Target, a SiaC family regulatory phosphoprotein domain-containing protein from Pseudomonadota: MEKFYLAATNNTPEVDFDFPQRRLSLKGESYPESAAAFYGDILTKTNAFLDTLDQEKIDVSIQLLYFNSSSTKMLFSFFEMLYQAAEAGNAVRLDWYHDVDDETILEFGLELAEDFPAIEFHAHAVE

Starting binder, a nanobody (VHH): QVQLQESGGGLVQPGGSLRLSCAASGFTFSSYAMNWVRQAPGEGREWVSSIFKRGNRAYYADSVKGRFTIARDNVKNTLYLLMDSLKSDDTAVYYCARALFFAPLLLELFDSWGQGTQVTVSS

Predicted structure:
Amino acid sequence: MEKFYLAATNNTPEVDFDFPQRRLSLKGESYPESAAAFYGDILTKTNAFLDTLDQEKIDVSIQLLYFNSSSTKMLFSFFEMLYQAAEAGNAVRLDWYHDVDDETILEFGLELAEDFPAIEFHAHAVE
Amino acid sequence: QVQLQESGGGLVQPGGSLRLSCAASGFTFSSYAMNWVRQAPGEGREWVSSIFKRGNRAYYADSVKGRFTIARDNVKNTLYLLMDSLKSDDTAVYYCARALFFAPLLLELFDSWGQGTQVTVSS
Repeated sequence: MEKFYLAATNNTPEVDFDFPQRRLSLKGESYPESAAAFYGDILTKTNAFLDTLDQEKIDVSIQLLYFNSSSTKMLFSFFEMLYQAAEAGNAVRLDWYHDVDDETILEFGLELAEDFPAIEFHAHAVE
Repeated sequence: QVQLQESGGGLVQPGGSLRLSCAASGFTFSSYAMNWVRQAPGEGREWVSSIFKRGNRAYYADSVKGRFTIARDNVKNTLYLLMDSLKSDDTAVYYCARALFFAPLLLELFDSWGQGTQVTVSS
């Protein structure tokens, strides 16, 4: 499965999904006009990729400085896929980056860690 | 040919119960997330519930939490919706829908739909 890359725009994050190296990255801000239009293909590709894995390591890096409520629903779908891959025996590491002053982003990440305990979760404060 | 066929709808009194079924054929049922969506007269489609392909996690709209239970039988290729404590607001056509992955509230990602079964809760 080949790399999948989308450059950031004013309202959508950079998507850098290096499937050959099992490294997935989202970076920037997320408030697309249609979350389903932006994230639909991303989630479809991610699902197909994860279904090919058998006891592999997956590294995920999320550095979203802002995301709206519709993006939140897509992120939950994304993390559910990761969780199911972890429950199937893959080692899934999630690095979650938040502005040190953004309590809302941190709290969302901590809720993910509680909801998806099979994922190895690491929060990182950035200044 | 992908086919989804709902059954089990009908007329019920408030407080009553119904069990909806959705028979699936023409695809590998256990490879897909399955969903229930309803549409009341004159309204748009409303997501009700979703279940992951292995059946190990399920999610519900706030309006039905604690009253409805989604279940699947991957041996019989059948999706279920157990509806308890029915209210007049639950009156709708109920649709079964297929998705490759769990995507609640994202109806445009559902790629196959049944014809629907009518549930009527009359006072």

The site was largely helical, mixing nonpolar target residues (Leu43, Met74, Phe76, Met81) with polar and charged ones (Asn47, Asp51, Lys73, Glu80, Gln84). The nanobody met it with its CDR2 and CDR3 loops. Numbering ran sequentially along each chain, not by an antibody scheme. All structures and changes in binding were predicted; none was measured. Each mutant was compared with the baseline, the best nanobody so far.

Arginine 57 to leucine in CDR2, with leucine 105 to isoleucine in CDR3, came out far behind in the prediction. Arg57 had formed a salt bridge with target Glu80 and rested against target Tyr83, while Leu105 had touched target Lys73. The mutant could not be placed reliably. Losing the charge pair was a plausible cause, but neither mutation was tested alone.

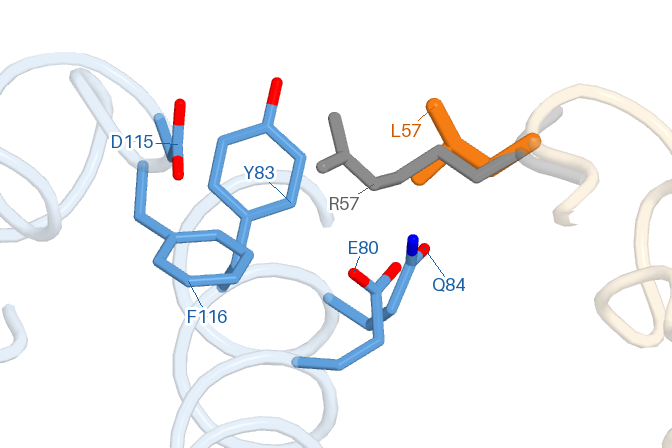
Arginine 57 to leucine, overlaid on the baseline pose near target Glu80 and Tyr83, with the old side chain gray, the new one orange and target residues blue. Dashes in these pictures mark polar contacts in a single prediction; the text counts only contacts that most of the models share.

Lysine 53 to histidine in CDR2 was predicted to weaken binding greatly. Lys53 had made a salt bridge with target Asp51, and no dependable pose emerged for the mutant. Histidine, shorter and mostly neutral, probably could not replace that pairing.

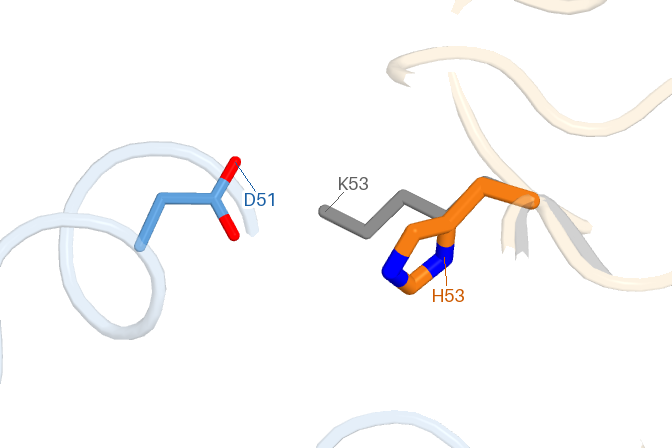
Lysine 53 to histidine, overlaid on the baseline pose beside target Asp51.

Changing arginine 57 to phenylalanine and alanine 103 to phenylalanine left the mutant far behind in the prediction. Its placement was uncertain. The charge facing target Glu80 was again removed, and a large ring replaced a CDR3 methyl group that had only grazed target Ser77. Either could have hurt.

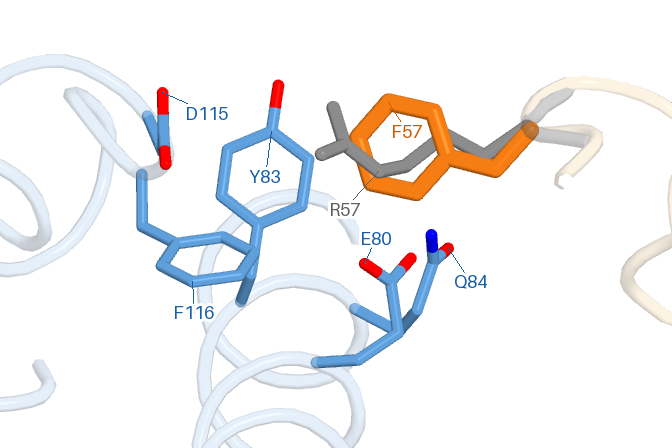
Arginine 57 to phenylalanine, overlaid on the baseline pose near target Glu80 and Tyr83.

Arginine 54 to tyrosine and tyrosine 59 to arginine, both in CDR2, together weakened predicted binding. Arg54 had hydrogen-bonded to target Gln84, and Tyr59 to target Glu80. An arginine might pair with that glutamate, but there was no trustworthy pose to show what either new residue did.

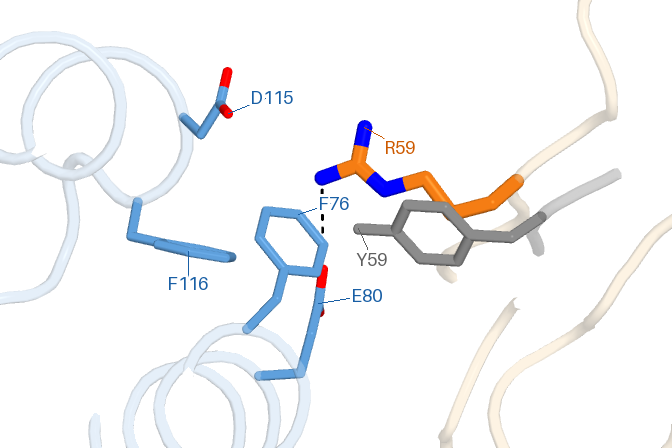
Tyrosine 59 to arginine, with target Phe76, Glu80, Asp115 and Phe116.

With phenylalanine 102 to arginine in CDR3, predicted binding weakened sharply. Phe102 had lain against target Glu80, its backbone hydrogen-bonded to target Ser77. The mutant had no convincing pose. Despite the nearby acid, this position seemed to prefer a nonpolar side chain to a charge that is costly to remove from water.

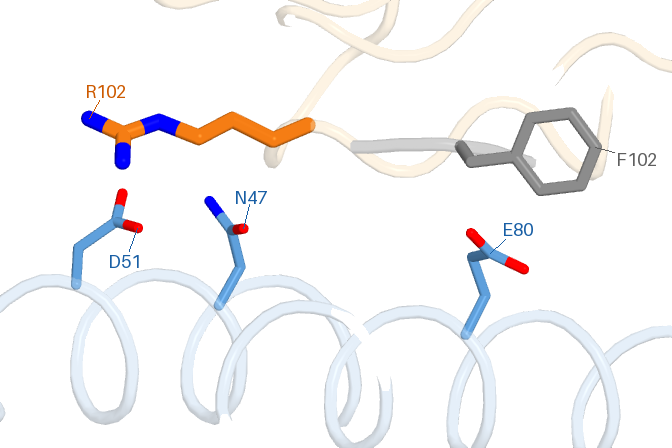
Phenylalanine 102 to arginine, overlaid on the baseline pose with target Asn47, Asp51 and Glu80.

Leucine 100 to asparagine in CDR3 came out about level in the prediction and was not kept. Glancing contacts with target Thr44 and Asn47 gave way to a hydrogen bond from the binder's backbone to that asparagine, and binder Phe52 gained contact with target Glu80. The side chain here appeared to matter little.

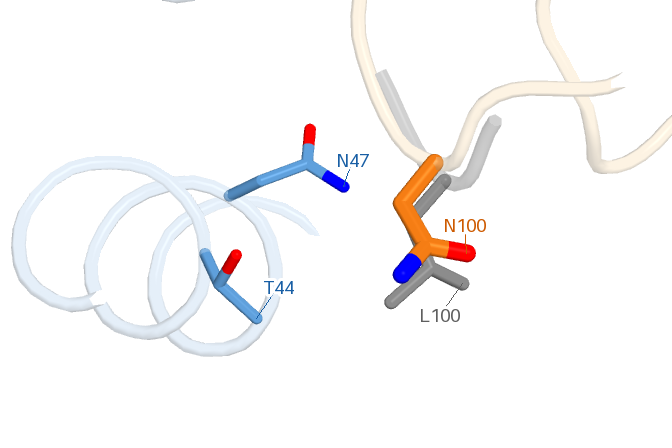
Leucine 100 to asparagine, beside target Thr44 and Asn47.

Asparagine 56 to aspartate in CDR2, with phenylalanine 101 to tyrosine in CDR3, came out behind in the prediction. Asn56 had hydrogen-bonded to target Gln84, and Phe101 had nestled among target Leu43, Thr44, Asn47 and Met81. The new pose was unreliable, and the effects of the added charge and hydroxyl could not be separated.

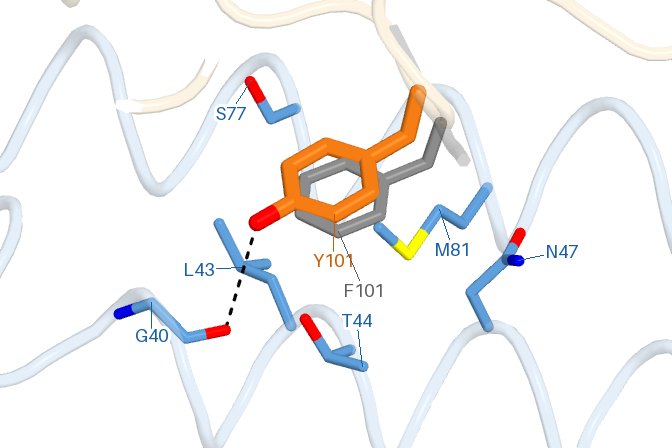
Phenylalanine 101 to tyrosine, among target Leu43, Thr44, Asn47 and Met81.

Phenylalanine 52 to threonine in CDR2 was predicted to strengthen binding greatly, and this mutant replaced the start as the baseline. The ring had touched target Gln84, whereas Thr52 reached target Glu80 as well. Binder Lys53 gained a hydrogen bond to target Asn47. Binder Arg54 now leaned on target Gln84 and moved its hydrogen bond to the backbone of target Glu87. Removing the ring probably let the loop settle better against the helix.

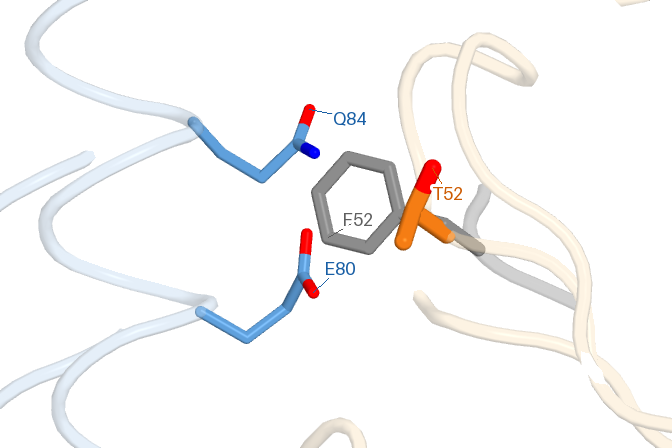
Phenylalanine 52 to threonine, beside target Glu80 and Gln84.

Threonine 52 to histidine fell behind this baseline in the prediction. His52 touched target Gln84 but not Glu80, as phenylalanine had, and binder Lys53 and Arg54 reverted to their earlier contacts. Added CDR3 contacts with target Phe76 and Lys73 did not compensate. A rigid ring again seemed a poor fit.

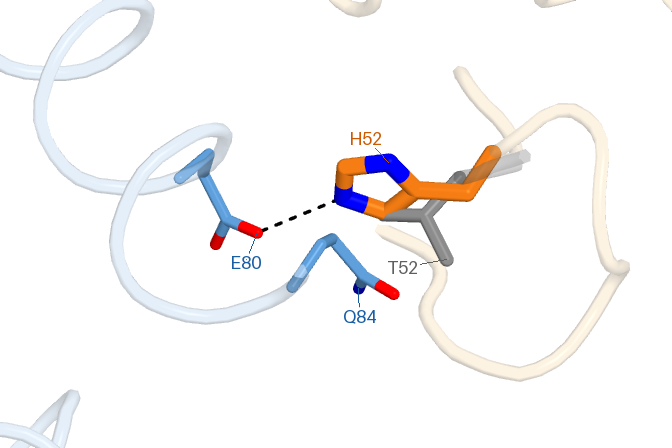
Threonine 52 to histidine, beside target Glu80 and Gln84.

Leucine 105 to glutamate and leucine 106 to valine came out ahead in the prediction, and both were carried forward. Leu105 had no consistent contact in the baseline, while Glu105 brushed target Lys73. Val106 kept leucine's contacts with target Lys73 and Met74. Binder Pro104 gained contact with target Phe76, though the CDR2 hydrogen bonds to target Asn47 and Glu87 disappeared. An acid near the lysine may have helped, but the valine's share was unknown.

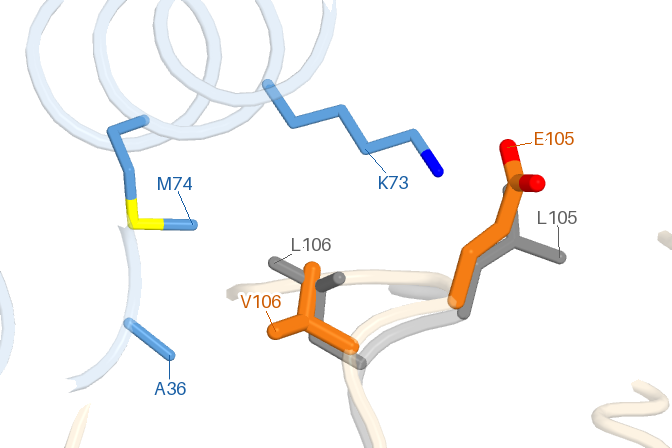
Leucine 105 to glutamate and leucine 106 to valine, with target Ala36, Lys73 and Met74.

Phenylalanine 101 to tyrosine, now alone, was predicted to weaken binding greatly. The ring kept most of its neighbors and gained a hydrogen bond to the backbone of target Gly40, while binder Phe102 lost contact with target Phe76. The new bond probably did not repay the cost of fitting a hydroxyl into a snug, partly nonpolar pocket.

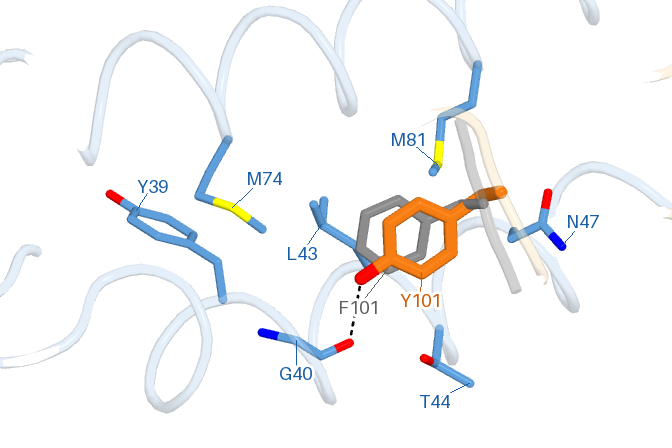
Phenylalanine 101 to tyrosine, among target Gly40, Leu43, Thr44 and Met81.

Phenylalanine 102 to leucine strengthened predicted binding and entered the baseline. Leu102 kept the backbone hydrogen bond to target Ser77 and the contact with target Glu80, but no longer reached target Phe76. Binder Tyr59 and Glu105 settled against target Glu80 and Lys73, respectively, while binder Phe101 lost contact with target Gly40, Thr44 and Asn47. A smaller nonpolar side chain may have eased the fit of its neighbors.

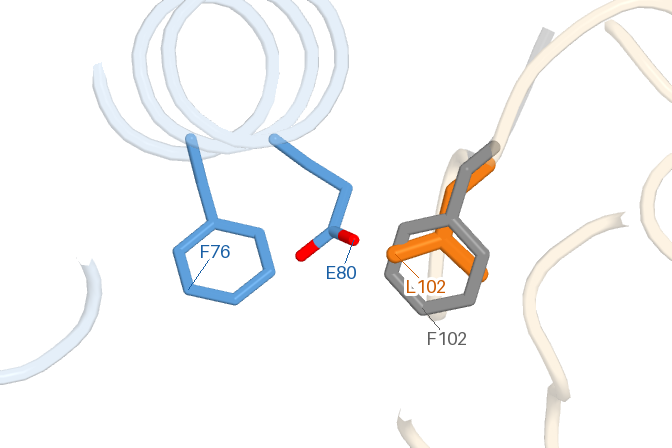
Phenylalanine 102 to leucine, beside target Phe76 and Glu80.

The mutant combining alanine 103 to tyrosine and leucine 109 to arginine came out far behind in the prediction. Where alanine had skimmed target Ser77, Tyr103 lay against target Lys73 and Phe76. Arg109 kept contact with target Ala36 but lost target Met74. Binder Ser31 and Lys53 gained hydrogen bonds, yet binder Phe101 parted from target Met81, and binder Pro104 from target Phe76. Lost nonpolar packing may have outweighed the gains, though neither mutation could be singled out.

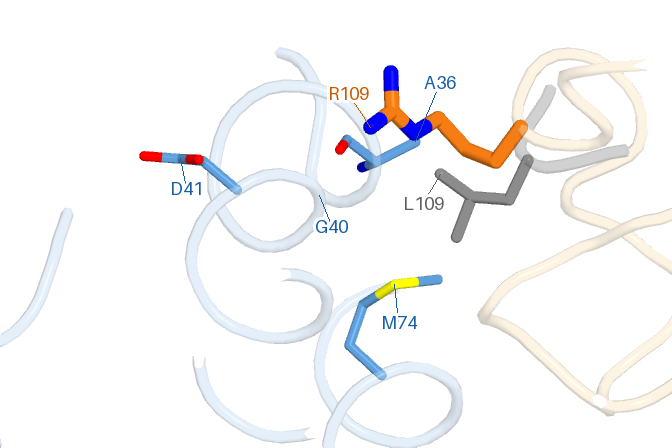
Leucine 109 to arginine, with target Ala36, Gly40, Asp41 and Met74.

Threonine 52 to glutamine left predicted binding about unchanged, so threonine stayed. Gln52 kept the contacts with target Glu80 and Gln84 and added a hydrogen bond to the former. The position thus appeared to tolerate a longer, flexible polar side chain better than a ring.

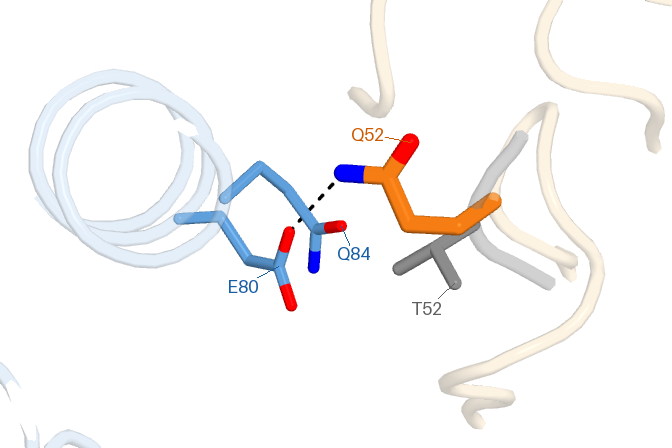
Threonine 52 to glutamine, beside target Glu80 and Gln84.

Asparagine 56 to histidine was predicted to weaken binding. The hydrogen bond to target Gln84 vanished, and His56 found no lasting partner. Target Glu80 also lost its contact with binder Thr52 and its hydrogen bond from binder Tyr59, suggesting that the small amide had helped seat the loop.

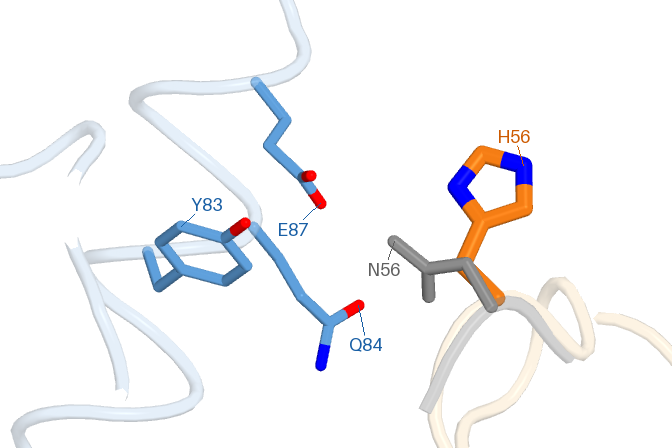
Asparagine 56 to histidine, near target Tyr83, Gln84 and Glu87.

Changing leucine 102 to asparagine put the mutant behind in the prediction. The backbone bond to target Ser77 and the contact with target Glu80 both survived, so the contacts did not explain the result. As with arginine, burying a polar group may have been costly.

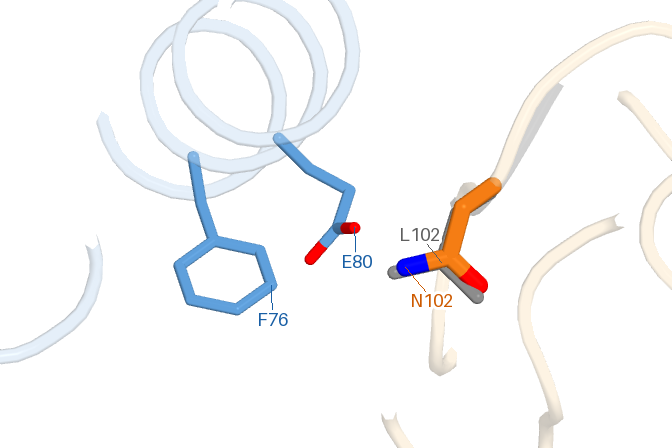
Leucine 102 to asparagine, beside target Phe76 and Glu80.

Proline 104 to valine came out roughly even in the prediction, and proline was retained. Pro104 had rested on target Phe76, whereas Val104 only grazed it and target Lys73. Neither that packing nor proline's rigidity seemed essential.

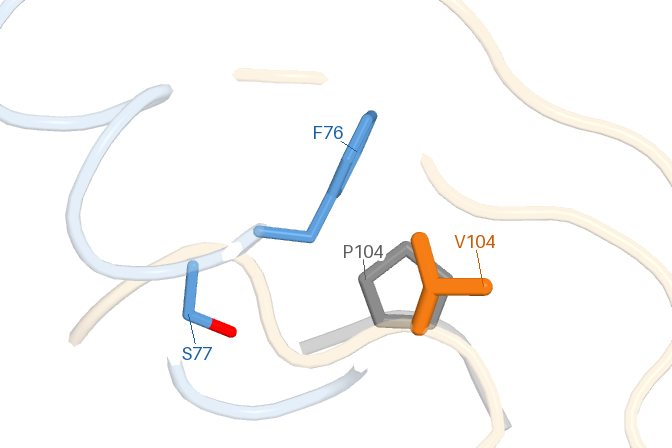
Proline 104 to valine, near target Phe76 and Ser77.

Phenylalanine 101 to methionine weakened predicted binding. Met101 still touched target Leu43 and Met81 but lost target Ser77. A flexible chain probably filled the pocket less well than the flat, nonpolar ring.

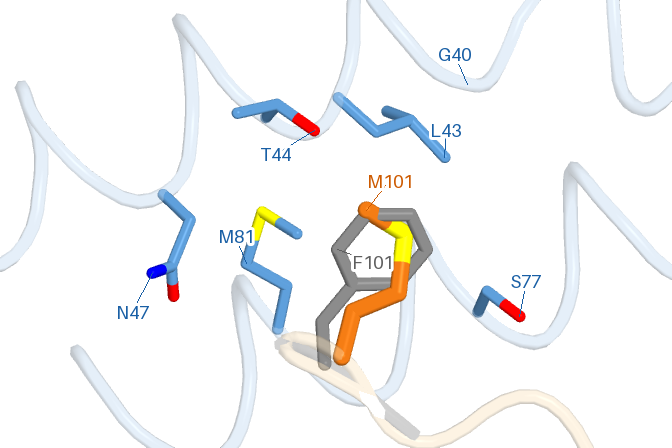
Phenylalanine 101 to methionine, among target Leu43, Ser77 and Met81.

The best design carried phenylalanine 52 to threonine, phenylalanine 102 to leucine, leucine 105 to glutamate and leucine 106 to valine. It came out far ahead of the start in the prediction, with a confidently modelled interface in which binder Glu105 formed a salt bridge with target Lys73.

Final binder: QVQLQESGGGLVQPGGSLRLSCAASGFTFSSYAMNWVRQAPGEGREWVSSITKRGNRAYYADSVKGRFTIARDNVKNTLYLLMDSLKSDDTAVYYCARALFLAPEVLELFDSWGQGTQVTVSS

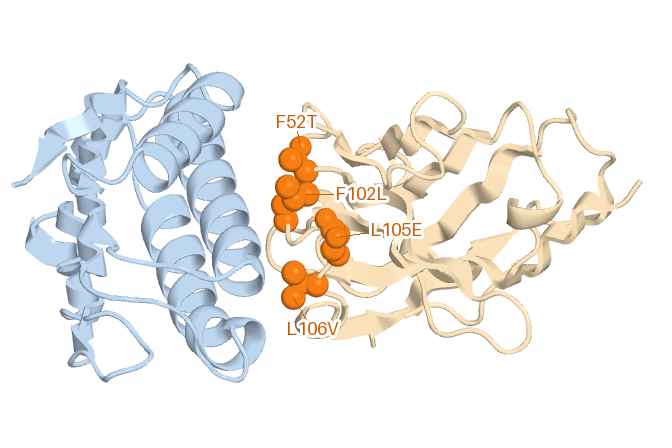
The whole final complex, with the target pale blue, the binder pale orange and side chains that differ from the start as orange spheres.

Against this target, the predictions favored a polar CDR2, with Lys53 and Arg57 pairing with target Asp51 and Glu80, and Asn56 and Tyr59 hydrogen-bonding to target Gln84 and Glu80. Binder position 52 did best with threonine or glutamine. In CDR3 they favored phenylalanine at 101 against target Leu43 and Met81, and a medium-sized nonpolar residue, leucine, at 102. Binder Glu105 and Val106, near target Lys73 and Met74, were supported only as a pair, while positions 100 and 104 each tolerated a substitution. The predictions argued against removing the binder's positive charges at 53 or 57, rings at 52, histidine at 56, tyrosine or methionine at 101, polar residues at 102, and Tyr103 combined with Arg109, although the evidence at 57 came only from double mutants.